A minibinder against a bacterial nucleotidyl transferase domain

The target was a bacterial polymerase nucleotidyl transferase domain-containing protein, possibly one domain of it: MPVKSLNSSILKWPDKESVGNSLKKWISTIVTEHDNILQIICIGSFARDDWGPGSDIDLIIVMQDNPYPFWQRPAQWDTAMLPVPAELRIYTLEEWEKTKNKNNRFWNVILKEGIQVYPQKPGSGFNS

The starting design was a 76-residue minibinder: DIDEDDPEYQELRRLHRLSMRLIYFIKYNSDNPKDVAIAEEIKAIAEILKKPGKLTIPILREILPILRGFVAEILQ

Predicted starting complex, target first:
């Protein structure tokens, strides 16, 4: 049976509004379960308002500490309630401060498009 | 320190993102049992890709053609 549904005009994918609602619920759950989450930043197509079929959620999570190596941390988190894939980068505060000081390509993406989604108070570290 | 510029790490991240996109694309666009079975195979690959410290170049060589085959099958 051939797959002919890849005409982009008919592809089904959750819209940005419904994903945003699910993300808010997910954040509420994880900040209740983890009292050491300091900040969550959204980047990528959700943050740029460039949402469409195949878009995922890109999040930076800053925690006071974390017992796992950086590349193992995403596997420890349950994103099953989210309706699209989620890419997580989970930093300790110490690692996050080092990232800011490196002023590298990744940090420039955060400055350009990063949206703080937790805490939801404006102006916490993203205004240049 | 975290080396996000490592080319092997970047390729693993790309393959994981591709795998997850294919899984969710199938979820929303097909109820066909063949497509569901493909999604389950891709899901197993995605679980391997979550653990990049265990991946090597030989494993990547085995995974990449499989993903390309699934993409080609879905696109046809």
């Amino acid at each position: 049976m051939p797959v002919k549904s890849l005409n982009s005009s008919i592809l089904k994918w959750p819209d940005k509004e419904s994903v945003g609602n699910s993300l808010k619920k997910w954040i509420s759950t994880i900040v209740t379960e983890h009292d050491n989450i300091l900040q969550i930043i959204c980047i990528g197509s959700f943050a740029r308002d460039d949402w469409g079929p195949g878009s995922d959620i890109d999040l930076i999570i800053v925690m006071q500490d974390n017992p796992y190596p950086f590349w193992q941390r995403p596997a420890q988190w349950d994103t099953a309630m989210l309706p699209v894939p989620a890419e997580l980068r989970i930093y300790t505060l110490e690692e996050w401060e080092k990232t800011k000081n490196k002023n590298n390509r990744f940090w420039n993406v955060i400055l350009k498009e990063g949206i703080q989604v937790y805490p939801q108070k404006p102006g916490s570290g993203f205004n240049s | 320190d975290i080396d996000e510029d490592d080319p092997e790490y970047q390729e693993l991240r790309r393959l994981h993102r591709l795998s997850m996109r294919l899984i969710y694309f199938i979820k929303y666009n097909s109820d066909n049992p063949k497509d569901v079975a493909i999604a389950e195979e891709i899901k197993a690959i995605a679980e391997i890709l979550k653990k990049p410290g265990k991946l090597t170049i030989p494993i990547l060589r085995e995974i990449l053609p499989i993903l390309r085959g699934f993409v080609a099958e879905i696109l046809q």

The site had three parts. Target Phe70 and Trp71 formed an aromatic patch, met by binder Ile2, Glu4, Tyr9 and Pro52. Target Asp56, Asp58 and Glu87 formed an acidic cluster, paired with Arg13 and Arg17 of the binder's first helix. Farther along that helix, Tyr24, Phe25, Tyr28 and Asn29 covered a largely nonpolar surface around target Trp13 and Pro83.

All structures and binding outcomes described here were computed, and none was measured. Below, target residues are marked as such, and all others belong to the binder.

1. Phe25Ile + Lys50Arg changed a first-helix ring that lay against target Leu6 and Trp13, and a second-helix lysine that grazed target Trp71 and Ala75. With these replacements, the binder was predicted to grip the target better, and it became the current lead. Ile25 kept only the contact with target Trp13, Arg50 settled against target Ala75, and His16 gained a hydrogen bond to target Glu87. The broader end of arginine may have seated better, but neither replacement was tested alone.

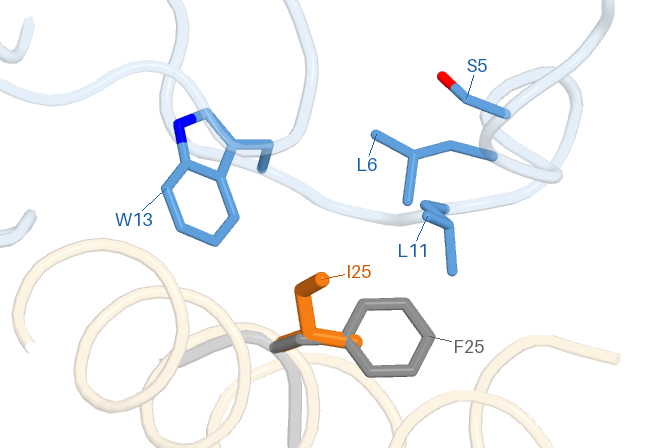
Phe25Ile beside target Leu6, Leu11 and Trp13, with the old side chain gray, the new one orange and target residues blue. Dashes in these pictures mark polar contacts in a single prediction; some don't hold up in repeat predictions, and the text doesn't count them.

2. Tyr24Phe removed the hydroxyl from a first-helix ring resting on target Trp13, Pro83, Val84 and Pro85. In the model, the variant looked like neither a better nor a worse binder than the current lead, and it was not kept. Phenylalanine touched the same residues, suggesting that the ring did the work on this nonpolar surface.

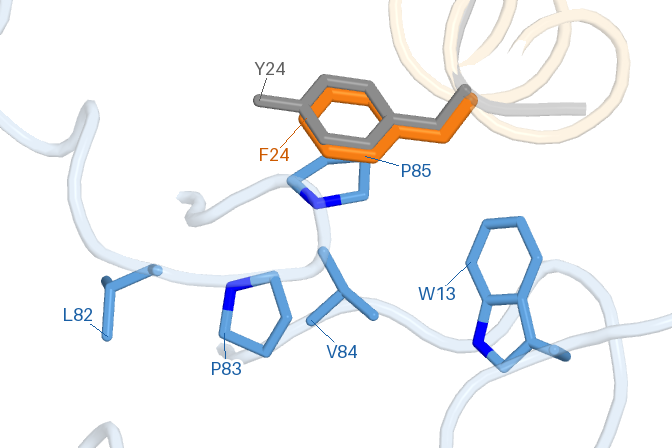
Tyr24Phe with target Trp13, Pro83, Val84 and Pro85.

3. Ile2Phe enlarged a residue of the N-terminal loop that, in the current lead, touched target Phe70, Tyr91 and Glu95. Predicted affinity stayed about the same, and the lead was unchanged. The binder shifted, placing Phe2 against target Phe70 and Trp71 and losing the His16 hydrogen bond. One set of contacts seemed to have been traded for another of similar worth.

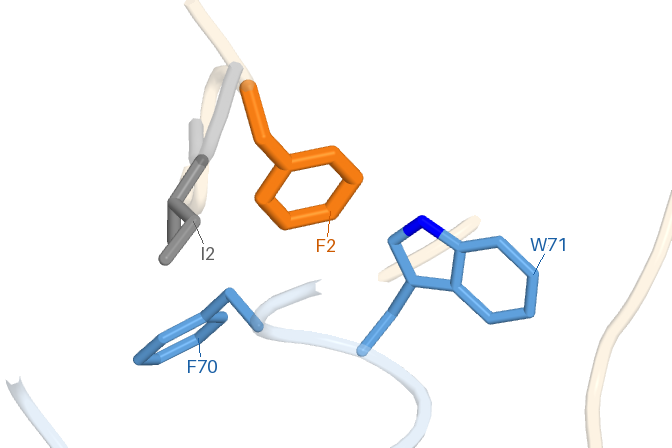
Ile2Phe with target Phe70 and Trp71, the old binder laid onto the new pose.

4. Arg13Glu + Arg17Tyr + Ile25Leu + Asn29Leu ran along the first helix. Arg13 had formed a salt bridge with target Glu87, and Arg17 with target Asp56 and Asp58; Ile25 touched target Trp13, and Asn29 hydrogen-bonded to the backbone of target Lys12. Calculations indicated that the set strongly disfavored complex formation, and it was dropped. The binder could not be placed reliably. Removing positive charges and adding a negative one opposite the acidic cluster was a plausible cause, though not an isolated one.

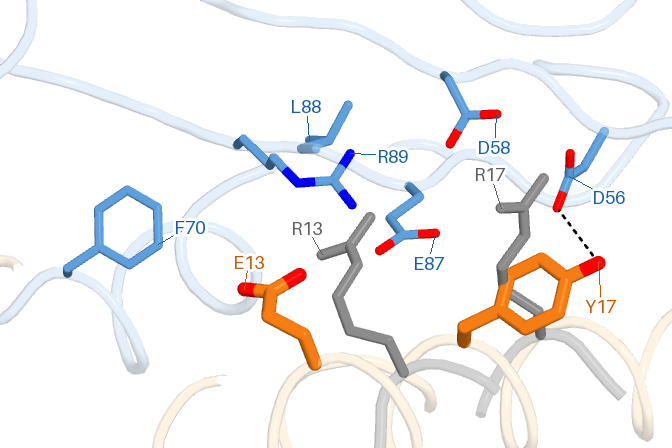
Arg13Glu + Arg17Tyr with target Asp56, Asp58, Glu87 and Arg89.

5. Tyr28Phe + Arg50Tyr involved two helices. Tyr28 had lain across target Lys12, Trp13 and Pro14 while hydrogen-bonding to the backbone of target Pro83, and Arg50 rested on target Ala75. With this pair, the modelled grip was worse, and the lead stood. Phe28 preserved the packing but, lacking a hydroxyl, lost the hydrogen bond, while Tyr50 only brushed target Glu87. Either loss could have accounted for the result.

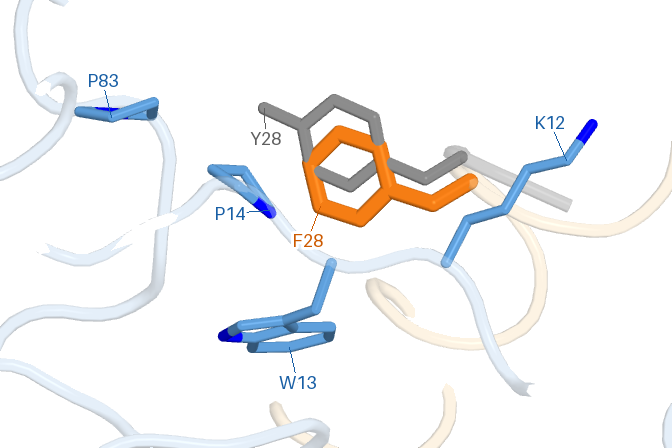
Tyr28Phe with target Lys12, Trp13, Pro14 and Pro83.

6. Tyr24Phe + Tyr28Ala + Lys34Glu + Lys43Arg changed both tyrosines beside target Trp13, along with two second-helix lysines that had no lasting target contact. The variant looked like a far worse binder than the current lead in the prediction and was set aside. Phe24 kept its neighbors, Glu34 reached target Pro2 and Arg43 remained unengaged, but Ala28 scarcely met target Lys12. Losing the ring and hydrogen bond at position 28 probably contributed.

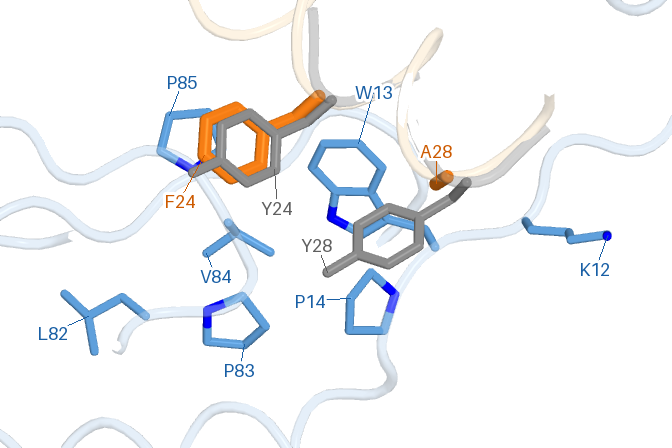
Tyr24Phe + Tyr28Ala with target Lys12, Trp13, Pro14 and Pro83 to Pro85.

7. Ile2Val + Arg13Ile + Ile25Pro + Leu75Met altered the loop contact with target Phe70, the salt bridge to target Glu87, a contact with target Trp13 and a third-helix contact with target Leu6, respectively. Predicted affinity fell sharply, and the design was discarded. No dependable bound arrangement emerged. Proline, which lacks a backbone amide hydrogen, may have distorted the first helix, and isoleucine could not supply the charge of Arg13.

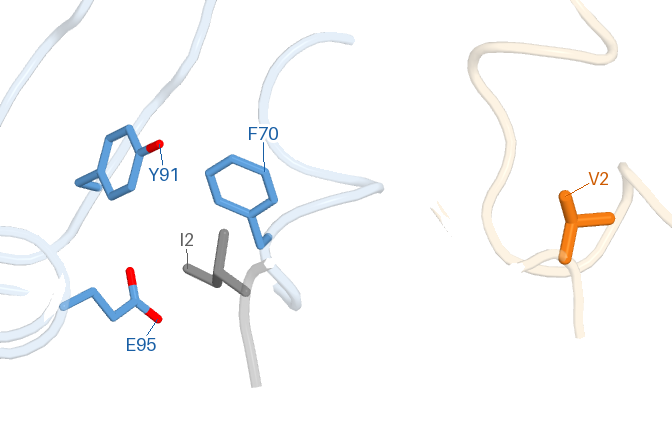
Ile2Val with target Phe70, Tyr91 and Glu95, the variant laid onto the earlier design's pose.

8. Lys51Leu replaced a second-helix residue that had no persistent contact with the target. Calculations indicated that it favored complex formation, and this design became the current lead. Leu51 lay against target Gln72 and Ala75, on the helix bearing the aromatic patch. Elsewhere, Glu4 regained contact with target Phe70 but lost a salt bridge to target Arg89, and His16 lost its hydrogen bond. The added nonpolar packing apparently outweighed these polar losses.

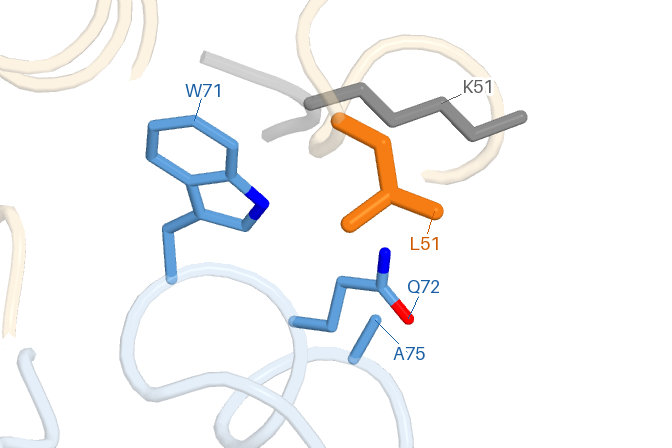
Lys51Leu with target Trp71, Gln72 and Ala75.

9. Tyr24Phe was made on the new lead, where the tyrosine still sat on target Trp13 and Pro83 to Pro85. With this replacement, the binder was expected to grip the target about as well as before, and the lead did not change. The contacts were also the same, again implying that the hydroxyl contributed little.

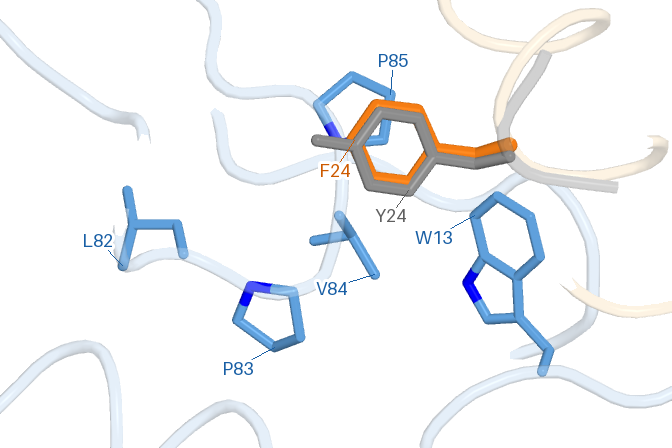
Tyr24Phe beside target Trp13 and Leu82 to Pro85.

10. Glu4Phe + Arg21Asn + Asn29Gln + Leu75Tyr spanned the interface. Glu4 had hydrogen-bonded to target Tyr91 and Asn29 to the backbone of target Lys12, while Leu75 skimmed target Leu11. Arg21, in the first helix, bonded to the backbone of target Gly54 and paired with target Asp56. The modelled variant looked like a much poorer binder than the current lead and was not retained. Gln29 preserved its contacts and Tyr75 leaned on target Leu11, but Phe4 packed without a hydrogen bond and Asn21 hardly reached the target. The polar losses at positions 4 and 21 were the likeliest causes.

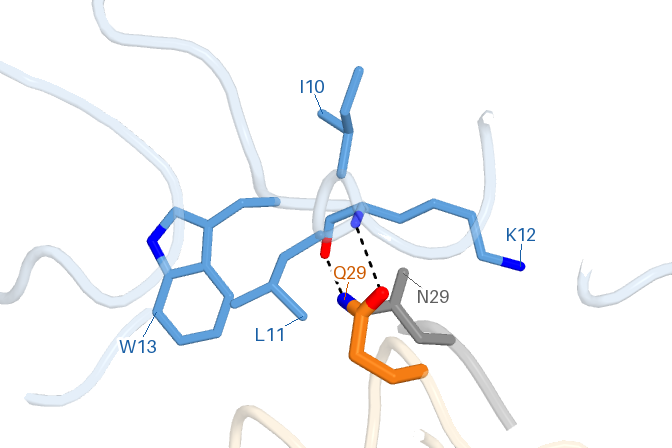
Asn29Gln with target Ile10, Leu11, Lys12 and Trp13.

11. Ile2Leu moved the branch point of the loop side chain touching target Phe70, Tyr91 and Glu95. Predicted affinity was essentially unchanged, so isoleucine stayed. Leucine met the same residues. Together with design 3, this suggested that the position accepted large nonpolar side chains of differing shape.

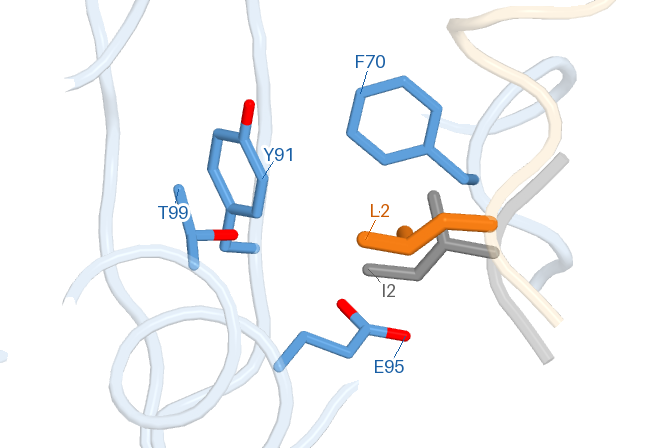
Ile2Leu with target Phe70, Tyr91, Glu95 and Thr99.

12. Tyr28Ala, this time alone, replaced the ring that covered target Lys12, Trp13 and Pro14 and bonded to the backbone of target Pro83. Calculations indicated that it disfavored complex formation, and tyrosine was retained. The methyl group made only glancing contact with target Lys12, so lost packing and hydrogen bonding probably explained the decline. The penalty was smaller than in design 6, where the other replacements or the different lead may have mattered.

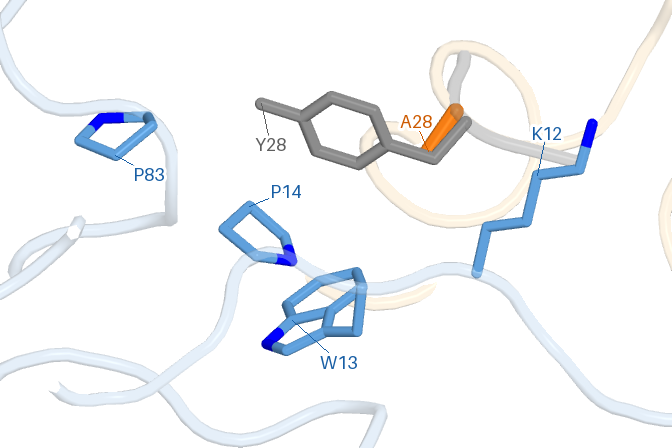
Tyr28Ala with target Lys12, Trp13, Pro14 and Pro83.

13. Arg13His + Asn29Ile changed the arginine that paired with target Glu87, close to the like charge of target Arg89, and the asparagine that held target Leu11 and Lys12. With these replacements, the binder was predicted to grip far less well, and the lead stood. His13 offered target Glu87 a hydrogen bond in place of the salt bridge, and Ile29 made no stable contact. A new salt bridge from Asp31 to target Lys12 apparently could not compensate, though the cost could not be divided between the replacements.

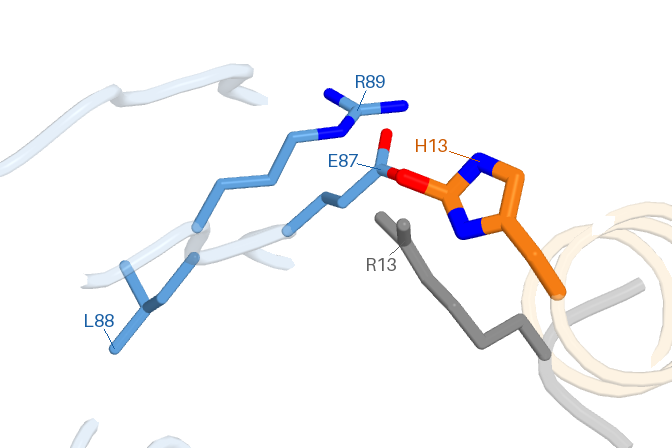
Arg13His with target Glu87, Leu88 and Arg89.

14. Ile2Met + Arg13Phe + Arg21Leu + Tyr24His changed the loop residue on target Phe70, the arginines paired with target Glu87 and Asp56, and the ring on target Pro83. By computation, the variant looked like a far worse binder than the current lead, and it was dropped. The binder shifted, with Met2 on target Trp71 and His24 no longer on target Pro83. Phe13 and Leu21 still touched the target but could form no salt bridges, and Arg17 lost its bridge to target Asp58. Nonpolar contact seemed a poor substitute for charge pairing here.

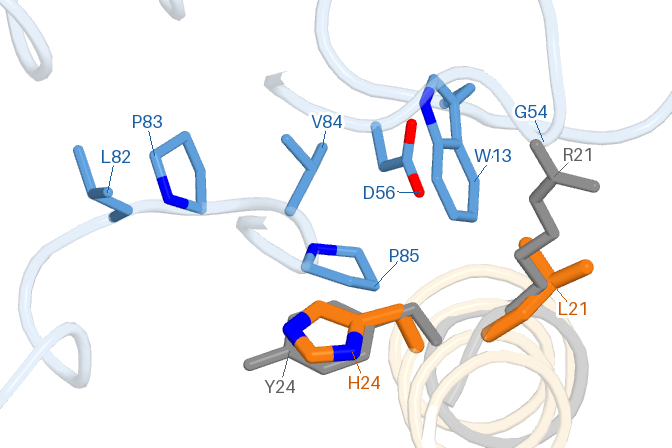
Tyr24His + Arg21Leu with target Trp13, Gly54, Asp56 and Pro83 to Pro85.

15. Arg50Leu replaced the second-helix arginine lying against target Ala75. Predicted affinity dropped steeply, and arginine was kept. Leu50 found no lasting partner, and its neighbor Leu51 lost hold of target Gln72 and Ala75. The long arginine side chain may have seated this whole stretch of helix, which would explain a cost greater than its own modest contact suggested.

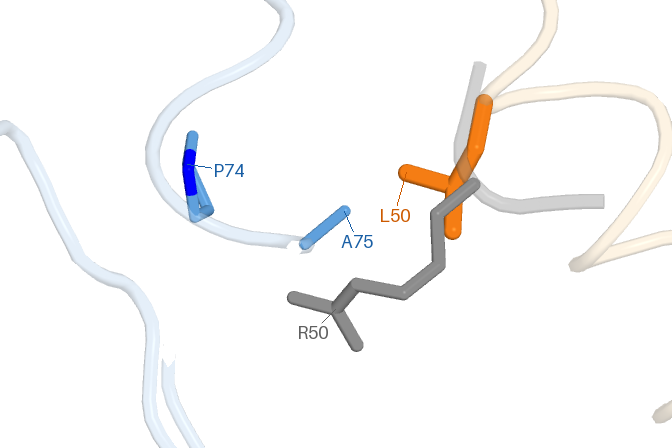
Arg50Leu with target Pro74 and Ala75.

16. Glu4Met + Tyr9Asn + Arg17Met + Met20Arg affected the loop and first helix. Glu4 had bonded to target Tyr91, Tyr9 lay on target Phe70 and Trp71, Arg17 bridged target Asp56 and Asp58, and Met20 touched target Pro85. Calculations indicated that the combination disfavored complex formation, and it was not adopted. Met4 lost the hydrogen bond, Asn9 kept only target Trp71, and Met17 lay along the acidic cluster without pairing. Arg20 stayed on target Pro85, so the relocated charge apparently did not replace the lost salt bridges.

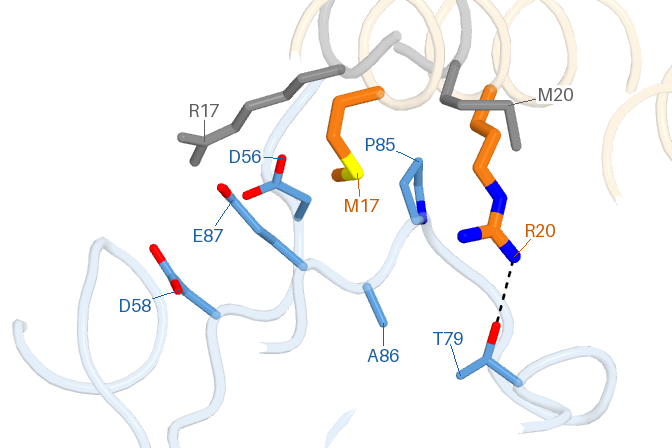
Arg17Met + Met20Arg with target Asp56, Asp58, Pro85 and Glu87.

17. Ile2Phe + Ile23Val + Tyr24Phe + Pro52Lys changed the loop residue on target Phe70, Tyr91 and Glu95, an unengaged first-helix isoleucine, the ring beside target Trp13, and a second-helix proline on target Trp71. With this set, the predicted grip improved, and the design became the current lead. Phe2 touched target Phe70, Val23 remained unengaged, Phe24 kept its contacts and Lys52 grazed target Gln72. Leu12 and His16 now closed on target Trp71, and Arg50 hydrogen-bonded to its backbone. Since Ile2Phe and Tyr24Phe had each been neutral alone, removing the proline may have allowed this rearrangement, but no design isolated it.

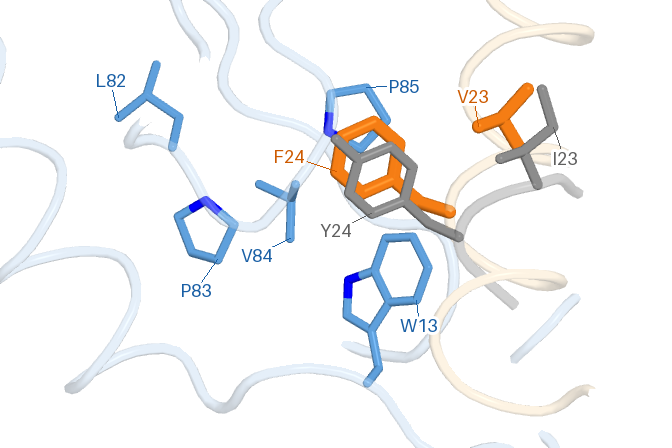
Tyr24Phe + Ile23Val with target Trp13 and Leu82 to Pro85.

18. Arg50Val replaced an arginine that now lay along target Trp71, Pro74 and Ala75 and made the new backbone hydrogen bond. In the model, the variant looked like a worse binder than the current lead, and it was not kept. Valine only brushed target Trp71 and Ala75, while Leu12 and His16 parted from that tryptophan. As with leucine, a shorter nonpolar side chain here seemed to loosen the surrounding contacts.

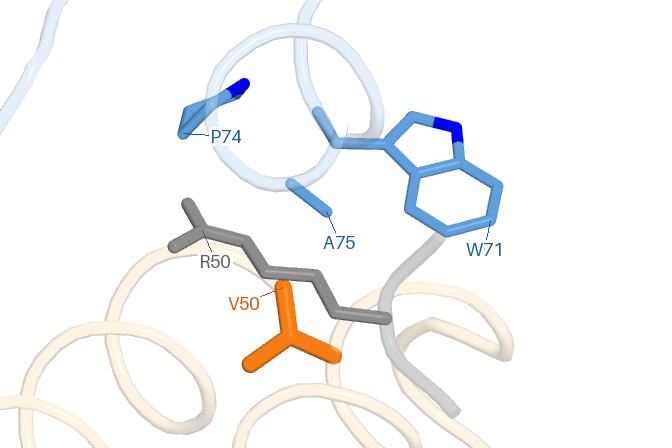
Arg50Val with target Trp71, Pro74 and Ala75.

Design 17 was the best overall and was predicted to bind far better than the starting design. It carried Ile2Phe + Ile23Val + Tyr24Phe + Phe25Ile + Lys50Arg + Lys51Leu + Pro52Lys.

Its sequence was: DFDEDDPEYQELRRLHRLSMRLVFIIKYNSDNPKDVAIAEEIKAIAEILRLKGKLTIPILREILPILRGFVAEILQ

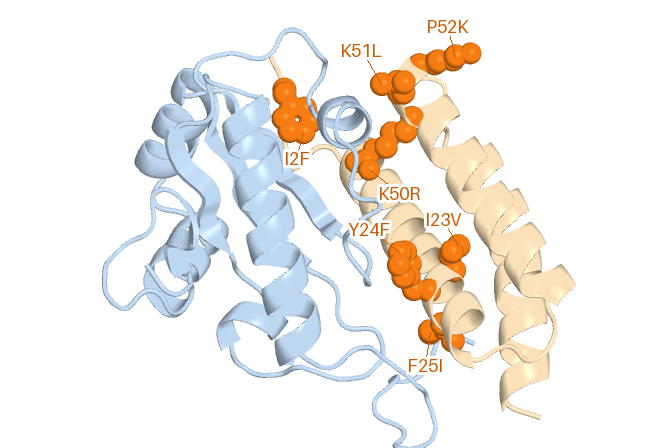
The whole final complex, with the target pale blue, the binder pale orange and side chains that differ from the start as orange spheres.

The predictions favored a binder that matched each part of the site chemically. Opposite the acidic cluster, they favored arginines at positions 13, 17 and 21. Every design that removed one fared worse, although always with other replacements present. Around target Trp13, they favored tyrosine at 28, supplying a ring and a hydrogen bond to the target backbone, while tyrosine or phenylalanine served equally at 24. The best design also kept the hydrogen bonds of Glu4 and Asn29, neither tested alone.

Near target Trp71 and Ala75, the predictions favored arginine at 50 beside leucine at 51, both supported by single replacements, whereas position 2 tolerated isoleucine, leucine or phenylalanine. They weighed against neutral or acidic substitutes for the arginines facing the acidic cluster, truncation of Tyr28, shorter aliphatic side chains at 50 and, less certainly, proline within the first helix.